Scientist: What surface does this antibody Fv cover on its target, a cupin domain-containing protein from Colwelliaceae?

The target, possibly one domain of the protein: MSAIRLAPGASIADHIRYEEEVVFVHQGTLIMTVDGQQVELTKGDNFSTPINAVRSFSNHGEQDAMAYITRRTNSPKKPSFI

The starting design: VH: EVQLVESGGGLVQPGGSLRLSCAASEFTVGLYRMSWVRQAPGKGLEWVSVIRINGNTEYADSVKGRFTISRDNSKNTLYLQMNSLRAEDTGVYYCAREHNTSFDYWGQGTLVTVSS VL: DIQMTQSPSSLSASVGDRVTITCQASQDIEDFLNWYQQKPGKAPKLLIFDGDHPKTGVPSRFSASGSGTDFTFTISSLQPEDIATYYCHQGFISPSTFGQGTRLEIK

This is the structural model for those sequences.
Amino acid sequence: MSAIRLAPGASIADHIRYEEEVVFVHQGTLIMTVDGQQVELTKGDNFSTPINAVRSFSNHGEQDAMAYITRRTNSPKKPSFI
Amino acid sequence: EVQLVESGGGLVQPGGSLRLSCAASEFTVGLYRMSWVRQAPGKGLEWVSVIRINGNTEYADSVKGRFTISRDNSKNTLYLQMNSLRAEDTGVYYCAREHNTSFDYWGQGTLVTVSS
Amino acid sequence: DIQMTQSPSSLSASVGDRVTITCQASQDIEDFLNWYQQKPGKAPKLLIFDGDHPKTGVPSRFSASGSGTDFTFTISSLQPEDIATYYCHQGFISPSTFGQGTRLEIK
Repeated sequence: MSAIRLAPGASIADHIRYEEEVVFVHQGTLIMTVDGQQVELTKGDNFSTPINAVRSFSNHGEQDAMAYITRRTNSPKKPSFI
Repeated sequence: EVQLVESGGGLVQPGGSLRLSCAASEFTVGLYRMSWVRQAPGKGLEWVSVIRINGNTEYADSVKGRFTISRDNSKNTLYLQMNSLRAEDTGVYYCAREHNTSFDYWGQGTLVTVSS
Repeated sequence: DIQMTQSPSSLSASVGDRVTITCQASQDIEDFLNWYQQKPGKAPKLLIFDGDHPKTGVPSRFSASGSGTDFTFTISSLQPEDIATYYCHQGFISPSTFGQGTRLEIK
């Protein structure tokens, strides 16, 4: 399980993961773009992204966006950033 | 081998403008994220701007609204338009290719001096 | 912005010494940490990516380790040509940020 924290205005660039991921937001507002479709997640929301999807994360809010990420594997591959 | 060659640096007064160019060879500029990274004399490295494969751009807060990154895929060239230059913009400007999250190739840099 | 703090800011060592430089990120960046060498008057050169992966052609005396927030770069036996400033860098979370650099000199 990984944790991410995005300060206001921070982002993670488009990338491909080779495992299904579940994102659980526990603070703030996290914007995900998944294969061109934008999803807004807030505290208590979760979202599953399929393998091979192009995804990115951003925070357009005024507080930190904080989330846990789990992957369906014991040995995740390195992602490919675009 | 991959090469990046910057040009367009020089001496300019505060408030002036410069346009930097970075000619790339042995790879296609539009297929990579491309960045400008600068270094003030005697100081460390500071990321300035990126243009992504899809054309989206990002800028360091210190240059937002004054600098514009662009590319011309037909000339395989990256650009940085610098307007409203300030003394603190003085430094060597490197163009760098990004693969995944690292800068795997750098040019030799071009010097920009902003002095009154 | 993610702050990257290198330690030490400078050091002098003798040829053959083991040299260790550390880099601390202000938050978890997984293993998306890179190390660059910049010789005087030259552009930076990527040595190590993804925390511990040496780029092709990098001498075996250069290595690195770490993940999360704490990262270490090591030169196992210092050579005269290793005089340079070394930078850590994260490209995981925008804006991309560098450590302040570690200036390495030979005694």

Colleague: It covers the strands and loop near the N-terminus, around Ser11 and Ile12, and the C-terminal tail, Lys78 to Ile82. Numbering is sequential along each chain; antibody residues are marked heavy or light, and the rest are the target's. All structures are computed, and each mutation's effect is inferred from a model's assessment of the interface, not measured.

Scientist: In CDR-L3, light Ser94 makes a backbone-to-backbone hydrogen bond with Ser11. What does light S94L do?

Colleague: The design is less likely to bind, by the model, which cannot place it confidently. Leucine keeps the same backbone, so its bulk may be the trouble.

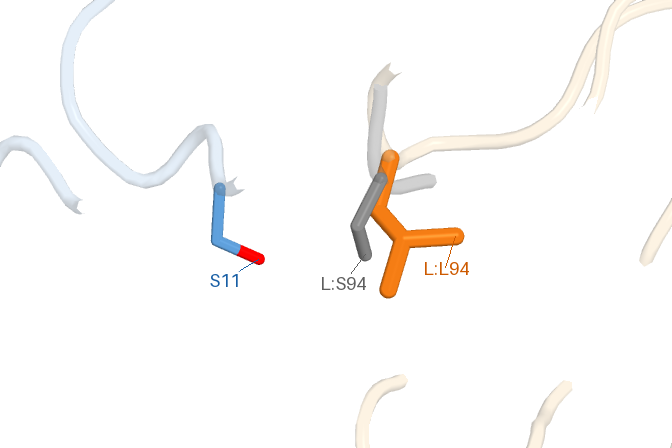
Light S94L beside Ser11, with the old side chain gray, the new one orange and target residues blue. Each close-up shows one of several predicted models, with close polar atoms joined by dashes; the discussion ignores those that don't recur across predictions.

Scientist: Light Asp31, in CDR-L1, forms a salt bridge with Lys78. What about light D31G?

Colleague: Predicted binding becomes less likely, again without a trustworthy pose. Glycine has no charge to offer the lysine and may loosen the loop.

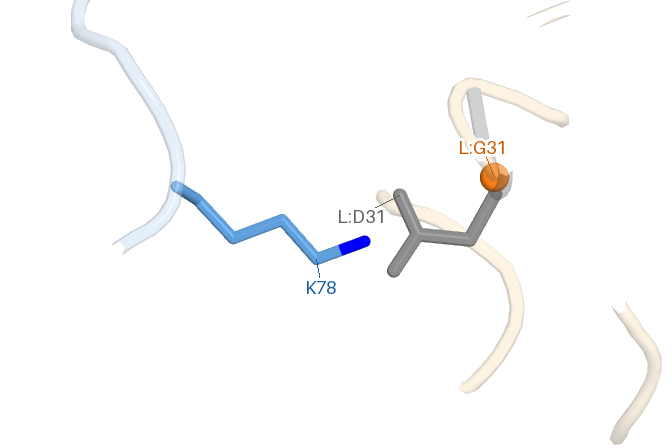
Light D31G with the target's Lys78.

Scientist: Heavy Glu58, in CDR-H2, hydrogen-bonds to Ser11. How does heavy E58Y fare?

Colleague: The model finds it far more likely to bind, making it the best design so far. The ring lies against Ser11, and heavy Arg52 now hydrogen-bonds to that serine, while heavy Arg33 shifts its packing from Ile82 to Ala13. The gain may come from covering Ser11 while still giving it a polar partner.

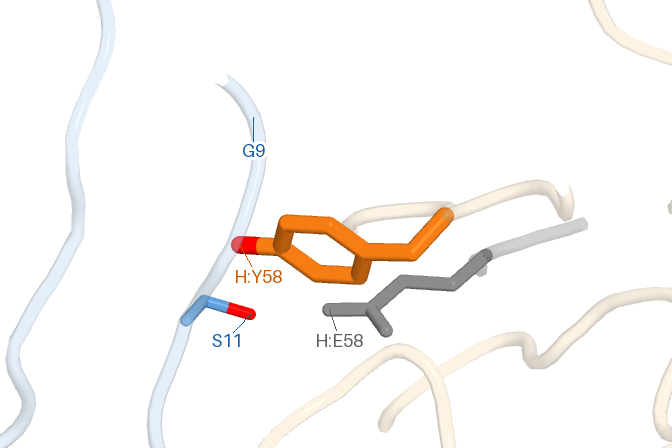
Heavy E58Y near the target's Gly9 and Ser11.

Scientist: With heavy Tyr58 against Ser11 and light Asp31 paired with Lys78, what if heavy Y58R and light D31T come together?

Colleague: Binding is far less likely, by the model. The arginine hydrogen-bonds to Ser11, but the threonine only grazes Lys78. Losing the ring, the salt bridge or both could be responsible.

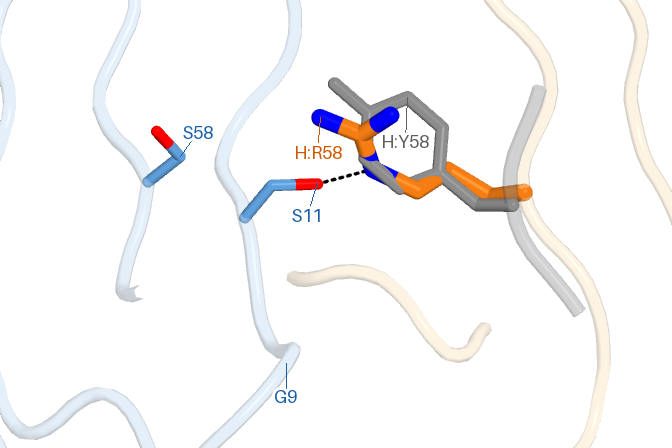
Heavy Y58R near the target's Gly9, Ser11 and Ser58.

Scientist: In the best design so far, CDR-H1's heavy Arg33 rests on Ala13 and hydrogen-bonds to the Ile82 backbone. And heavy R33L?

Colleague: That lowers the predicted chance of binding. Leucine hardly reaches either residue, and although light Gln27 gains contact with Arg5, that apparently doesn't compensate in this setting.

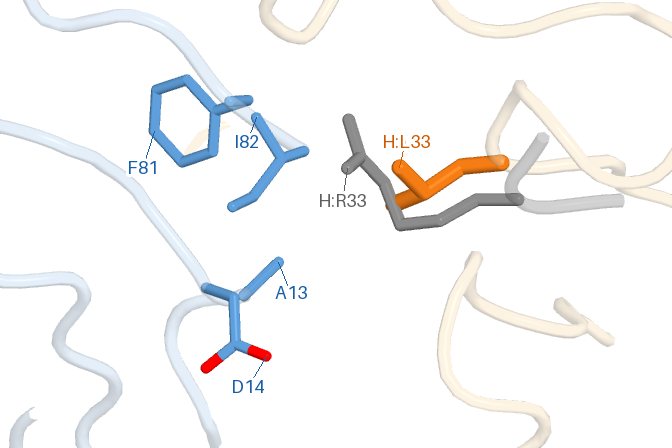
Heavy R33L with the target's Ala13, Asp14, Phe81 and Ile82.

Scientist: Light Asp50, in CDR-L2, sits against Lys78 in a salt bridge, and light Phe92, in CDR-L3, contacts Ile12 and Phe81. Suppose we combine light D50T and light F92I?

Colleague: The modelled likelihood of binding drops sharply. Threonine still touches Lys78 but is uncharged, and isoleucine keeps Phe81 but loses Ile12. Either loss could matter.

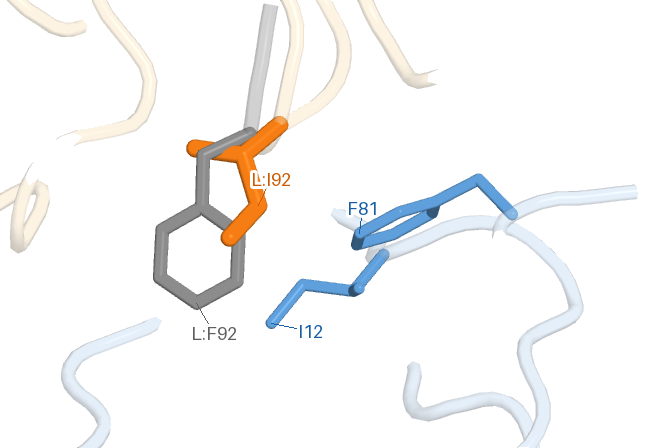
Light F92I with the target's Ile12 and Phe81.

Scientist: What about light D50I alone, replacing that same partner of Lys78?

Colleague: It is far less likely to bind, the model says. Isoleucine lies against the lysine without a salt bridge, as threonine does, suggesting that the negative charge is what counts.

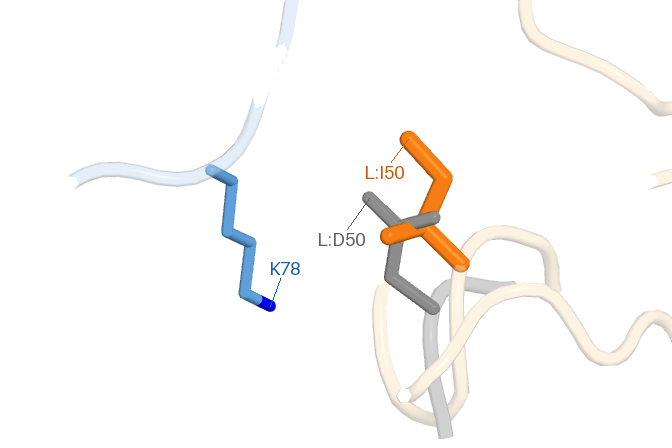
Light D50I with the target's Lys78.

Scientist: Light Glu30, in CDR-L1, has a salt bridge to Arg17. What happens with light E30L?

Colleague: The model makes binding much less likely. Leucine settles against Pro79 instead, and that nonpolar contact seems a poor substitute for an acid near the arginine.

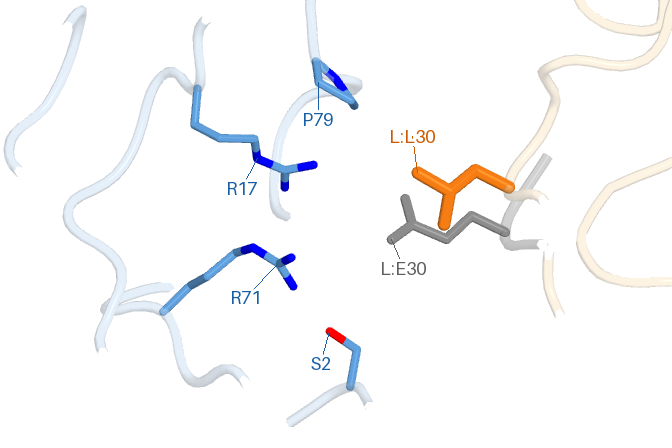
Light E30L among the target's Ser2, Arg17, Arg71 and Pro79.

Scientist: Heavy Asn54, in CDR-H2, just brushes Asp14. How about heavy N54R?

Colleague: This design is more likely to bind, by the model, and becomes the best so far, keeping heavy Tyr58. Arginine forms a salt bridge with Asp14, so its reach and positive charge probably both help.

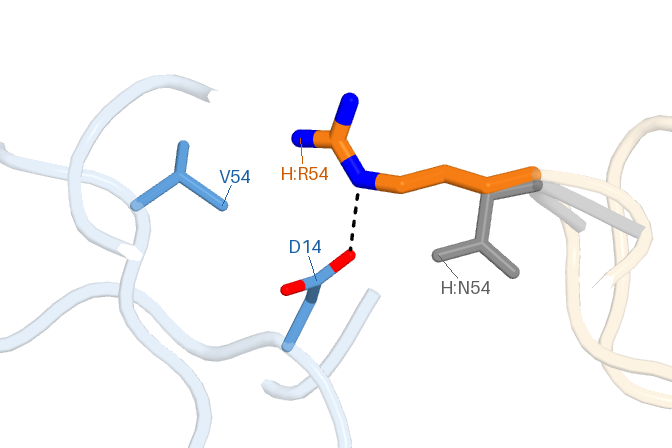
Heavy N54R with the target's Asp14 and Val54.

Scientist: Heavy Arg33 now touches Ala13 and Ile82, hydrogen-bonding to the latter's backbone, while heavy Asn100, in CDR-H3, hydrogen-bonds to the Phe81 backbone. What do heavy R33P and heavy N100D do together?

Colleague: They make predicted binding more likely, and both join the best design so far. Proline scarcely meets Ile82, and aspartate keeps the bond to Phe81. Heavy Arg52 moves its hydrogen bond from Ser11 to the Ile82 backbone, heavy Arg54 meets Val54, and light Asp50 gains a salt bridge with Lys78 relative to the preceding design. Heavy Tyr58 leaves Ser11. The tail may be better held, but neither mutation can be credited alone.

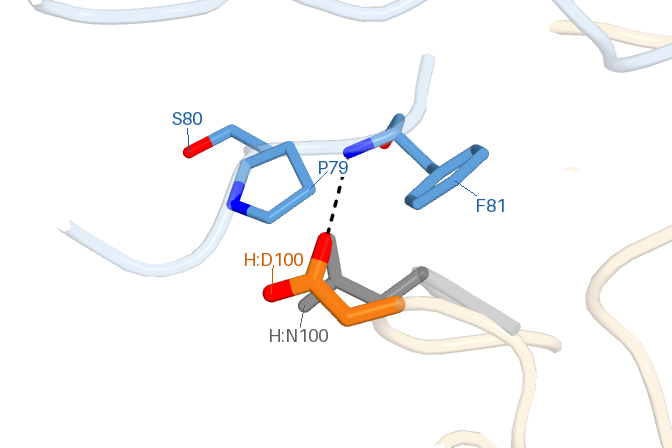
Heavy N100D beside the target's Pro79, Ser80 and Phe81.

Scientist: Light Phe92 still sits against Ile12 and Phe81. What does light F92W change?

Colleague: The design is about as likely to bind, by the model, so phenylalanine stays. Tryptophan touches the same pair, and either ring seems to suit this hydrophobic patch.

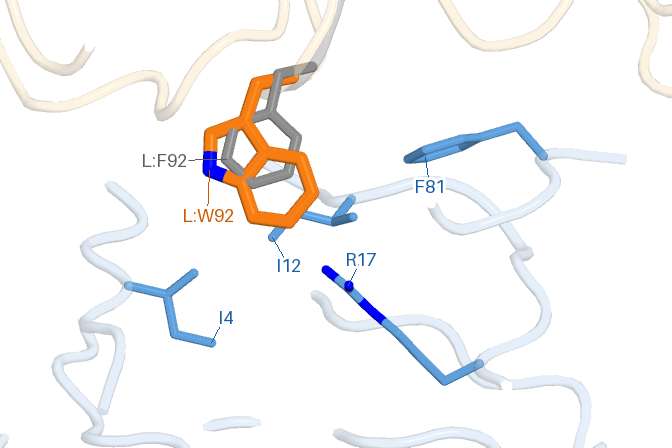
Light F92W among the target's Ile4, Ile12, Arg17 and Phe81.

Scientist: In CDR-H2, heavy Arg52 touches Ala13 and bonds to the Ile82 backbone; in CDR-L1, light Phe32 lies across Lys78, Pro79 and Phe81. What about heavy R52Y with light F32H?

Colleague: The pair leaves binding less likely in the model. Tyrosine keeps only Ala13, and histidine loses Lys78. Light Asp50's salt bridge and heavy Arg54's contact with Val54 also go. A looser hold on the tail is plausible, through either mutation.

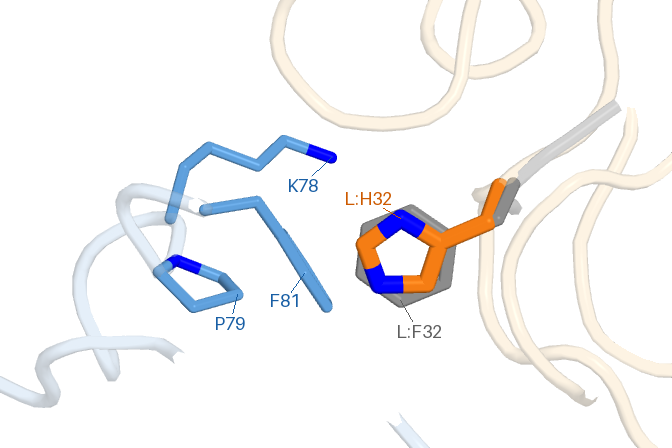
Light F32H with the target's Lys78, Pro79 and Phe81.

Scientist: And light F32H with light F92W, changing the two light-chain rings that share Phe81?

Colleague: The predicted chance of binding is about the same, and neither is kept. Histidine again loses Lys78, and heavy Arg54 leaves Val54. However, tryptophan adds Ile4, light Asp28 bonds to the Ala3 backbone, and light Glu30 engages Ser2 and Arg71. Gains may offset losses, or histidine may simply be tolerated.

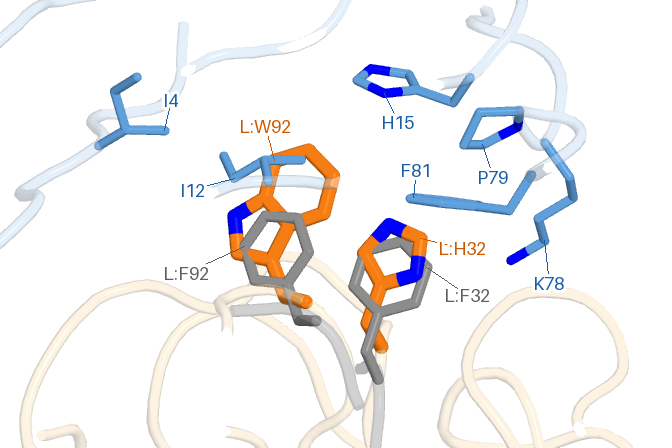
Light F92W and F32H with the target's Ile4, Ile12, His15, Lys78, Pro79 and Phe81.

Scientist: Heavy Thr101, in CDR-H3, also rests on Phe81. What follows from heavy T101Y?

Colleague: A design far less likely to bind, by the model. Tyrosine still touches Phe81, but heavy Arg54 loses Val54 and light Phe32 loses Lys78. The large ring may crowd the interface and displace its neighbours.

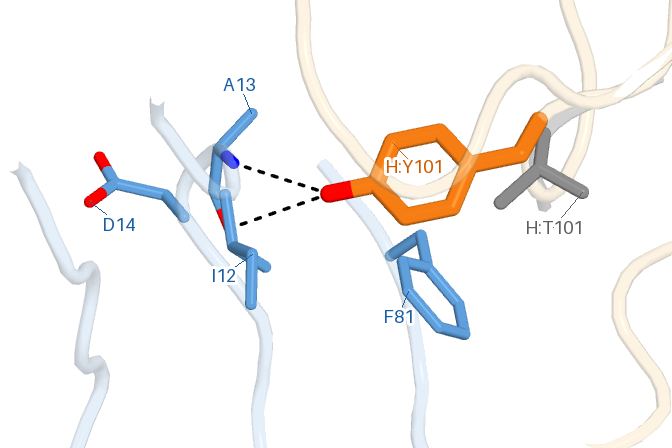
Heavy T101Y with the target's Ile12, Ala13, Asp14 and Phe81.

Scientist: What does heavy R52Y do alone, replacing the arginine on Ala13 and the Ile82 backbone?

Colleague: The model considers binding less likely. Yet tyrosine touches Ala13, Phe81 and Ile82, and heavy Ile53 and Arg54 gain backbone bonds to Ile82. Arginine's own hydrogen bond disappears, and light Phe32 loses Phe81, so these may outweigh the additions. This mutation could also account for the decline when paired with light F32H.

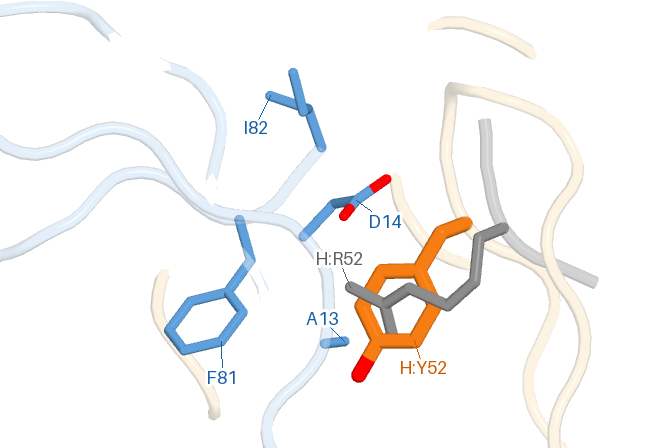
Heavy R52Y with the target's Ala13, Asp14, Phe81 and Ile82.

Scientist: Heavy Thr28, in CDR-H1, has no lasting contact with the target. What about heavy T28A?

Colleague: Binding is neither clearly more nor less likely, by the model, and threonine stays. Alanine also sits clear of the target, which probably explains it, though light Gln27 stops resting on Arg5.

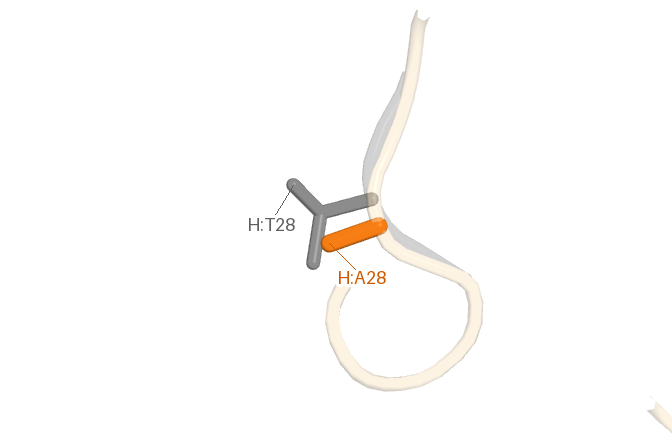
Heavy T28A, with no target residue close enough to draw.

Scientist: Which design is best overall?

Colleague: The one with heavy R33P, N54R, E58Y and N100D and the original light chain. It has a confidently modelled interface and is predicted to be far more likely to bind than the start.

Its sequence: VH: EVQLVESGGGLVQPGGSLRLSCAASEFTVGLYPMSWVRQAPGKGLEWVSVIRIRGNTYYADSVKGRFTISRDNSKNTLYLQMNSLRAEDTGVYYCAREHDTSFDYWGQGTLVTVSS VL: DIQMTQSPSSLSASVGDRVTITCQASQDIEDFLNWYQQKPGKAPKLLIFDGDHPKTGVPSRFSASGSGTDFTFTISSLQPEDIATYYCHQGFISPSTFGQGTRLEIK

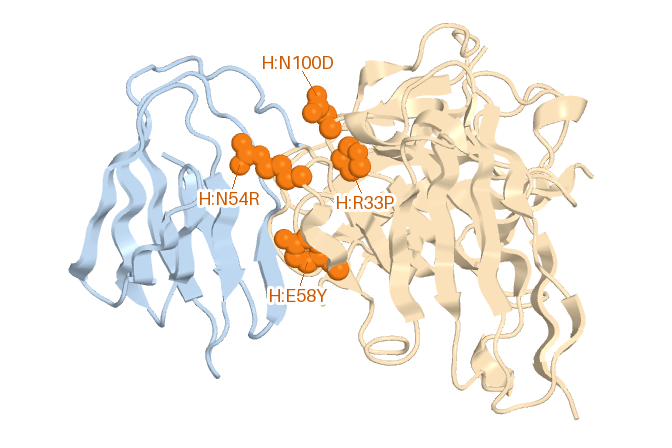
The final complex, with the target pale blue, the binder pale orange and side chains differing from the start as orange spheres.

Scientist: So what does this target want from a binder?

Colleague: The predictions favor acids at light 31 and 50 for Lys78, and rings at light 32 and 92 around Phe81, with light Ile93 covering Leu6 and Ile12. The tail's backbone takes hydrogen bonds from heavy Arg52 and Asp100, while heavy Ile53 covers Ile82. They also favor light Glu30, heavy Tyr58 and heavy Arg54, although their earlier contacts with Arg17, Ser11 and Asp14 don't persist in the final model, where heavy Arg54 rests on Val54. Keep light Ser94 and heavy Thr101 small, and avoid trading the light chain's interface acids for uncharged residues or heavy Arg52 for tyrosine.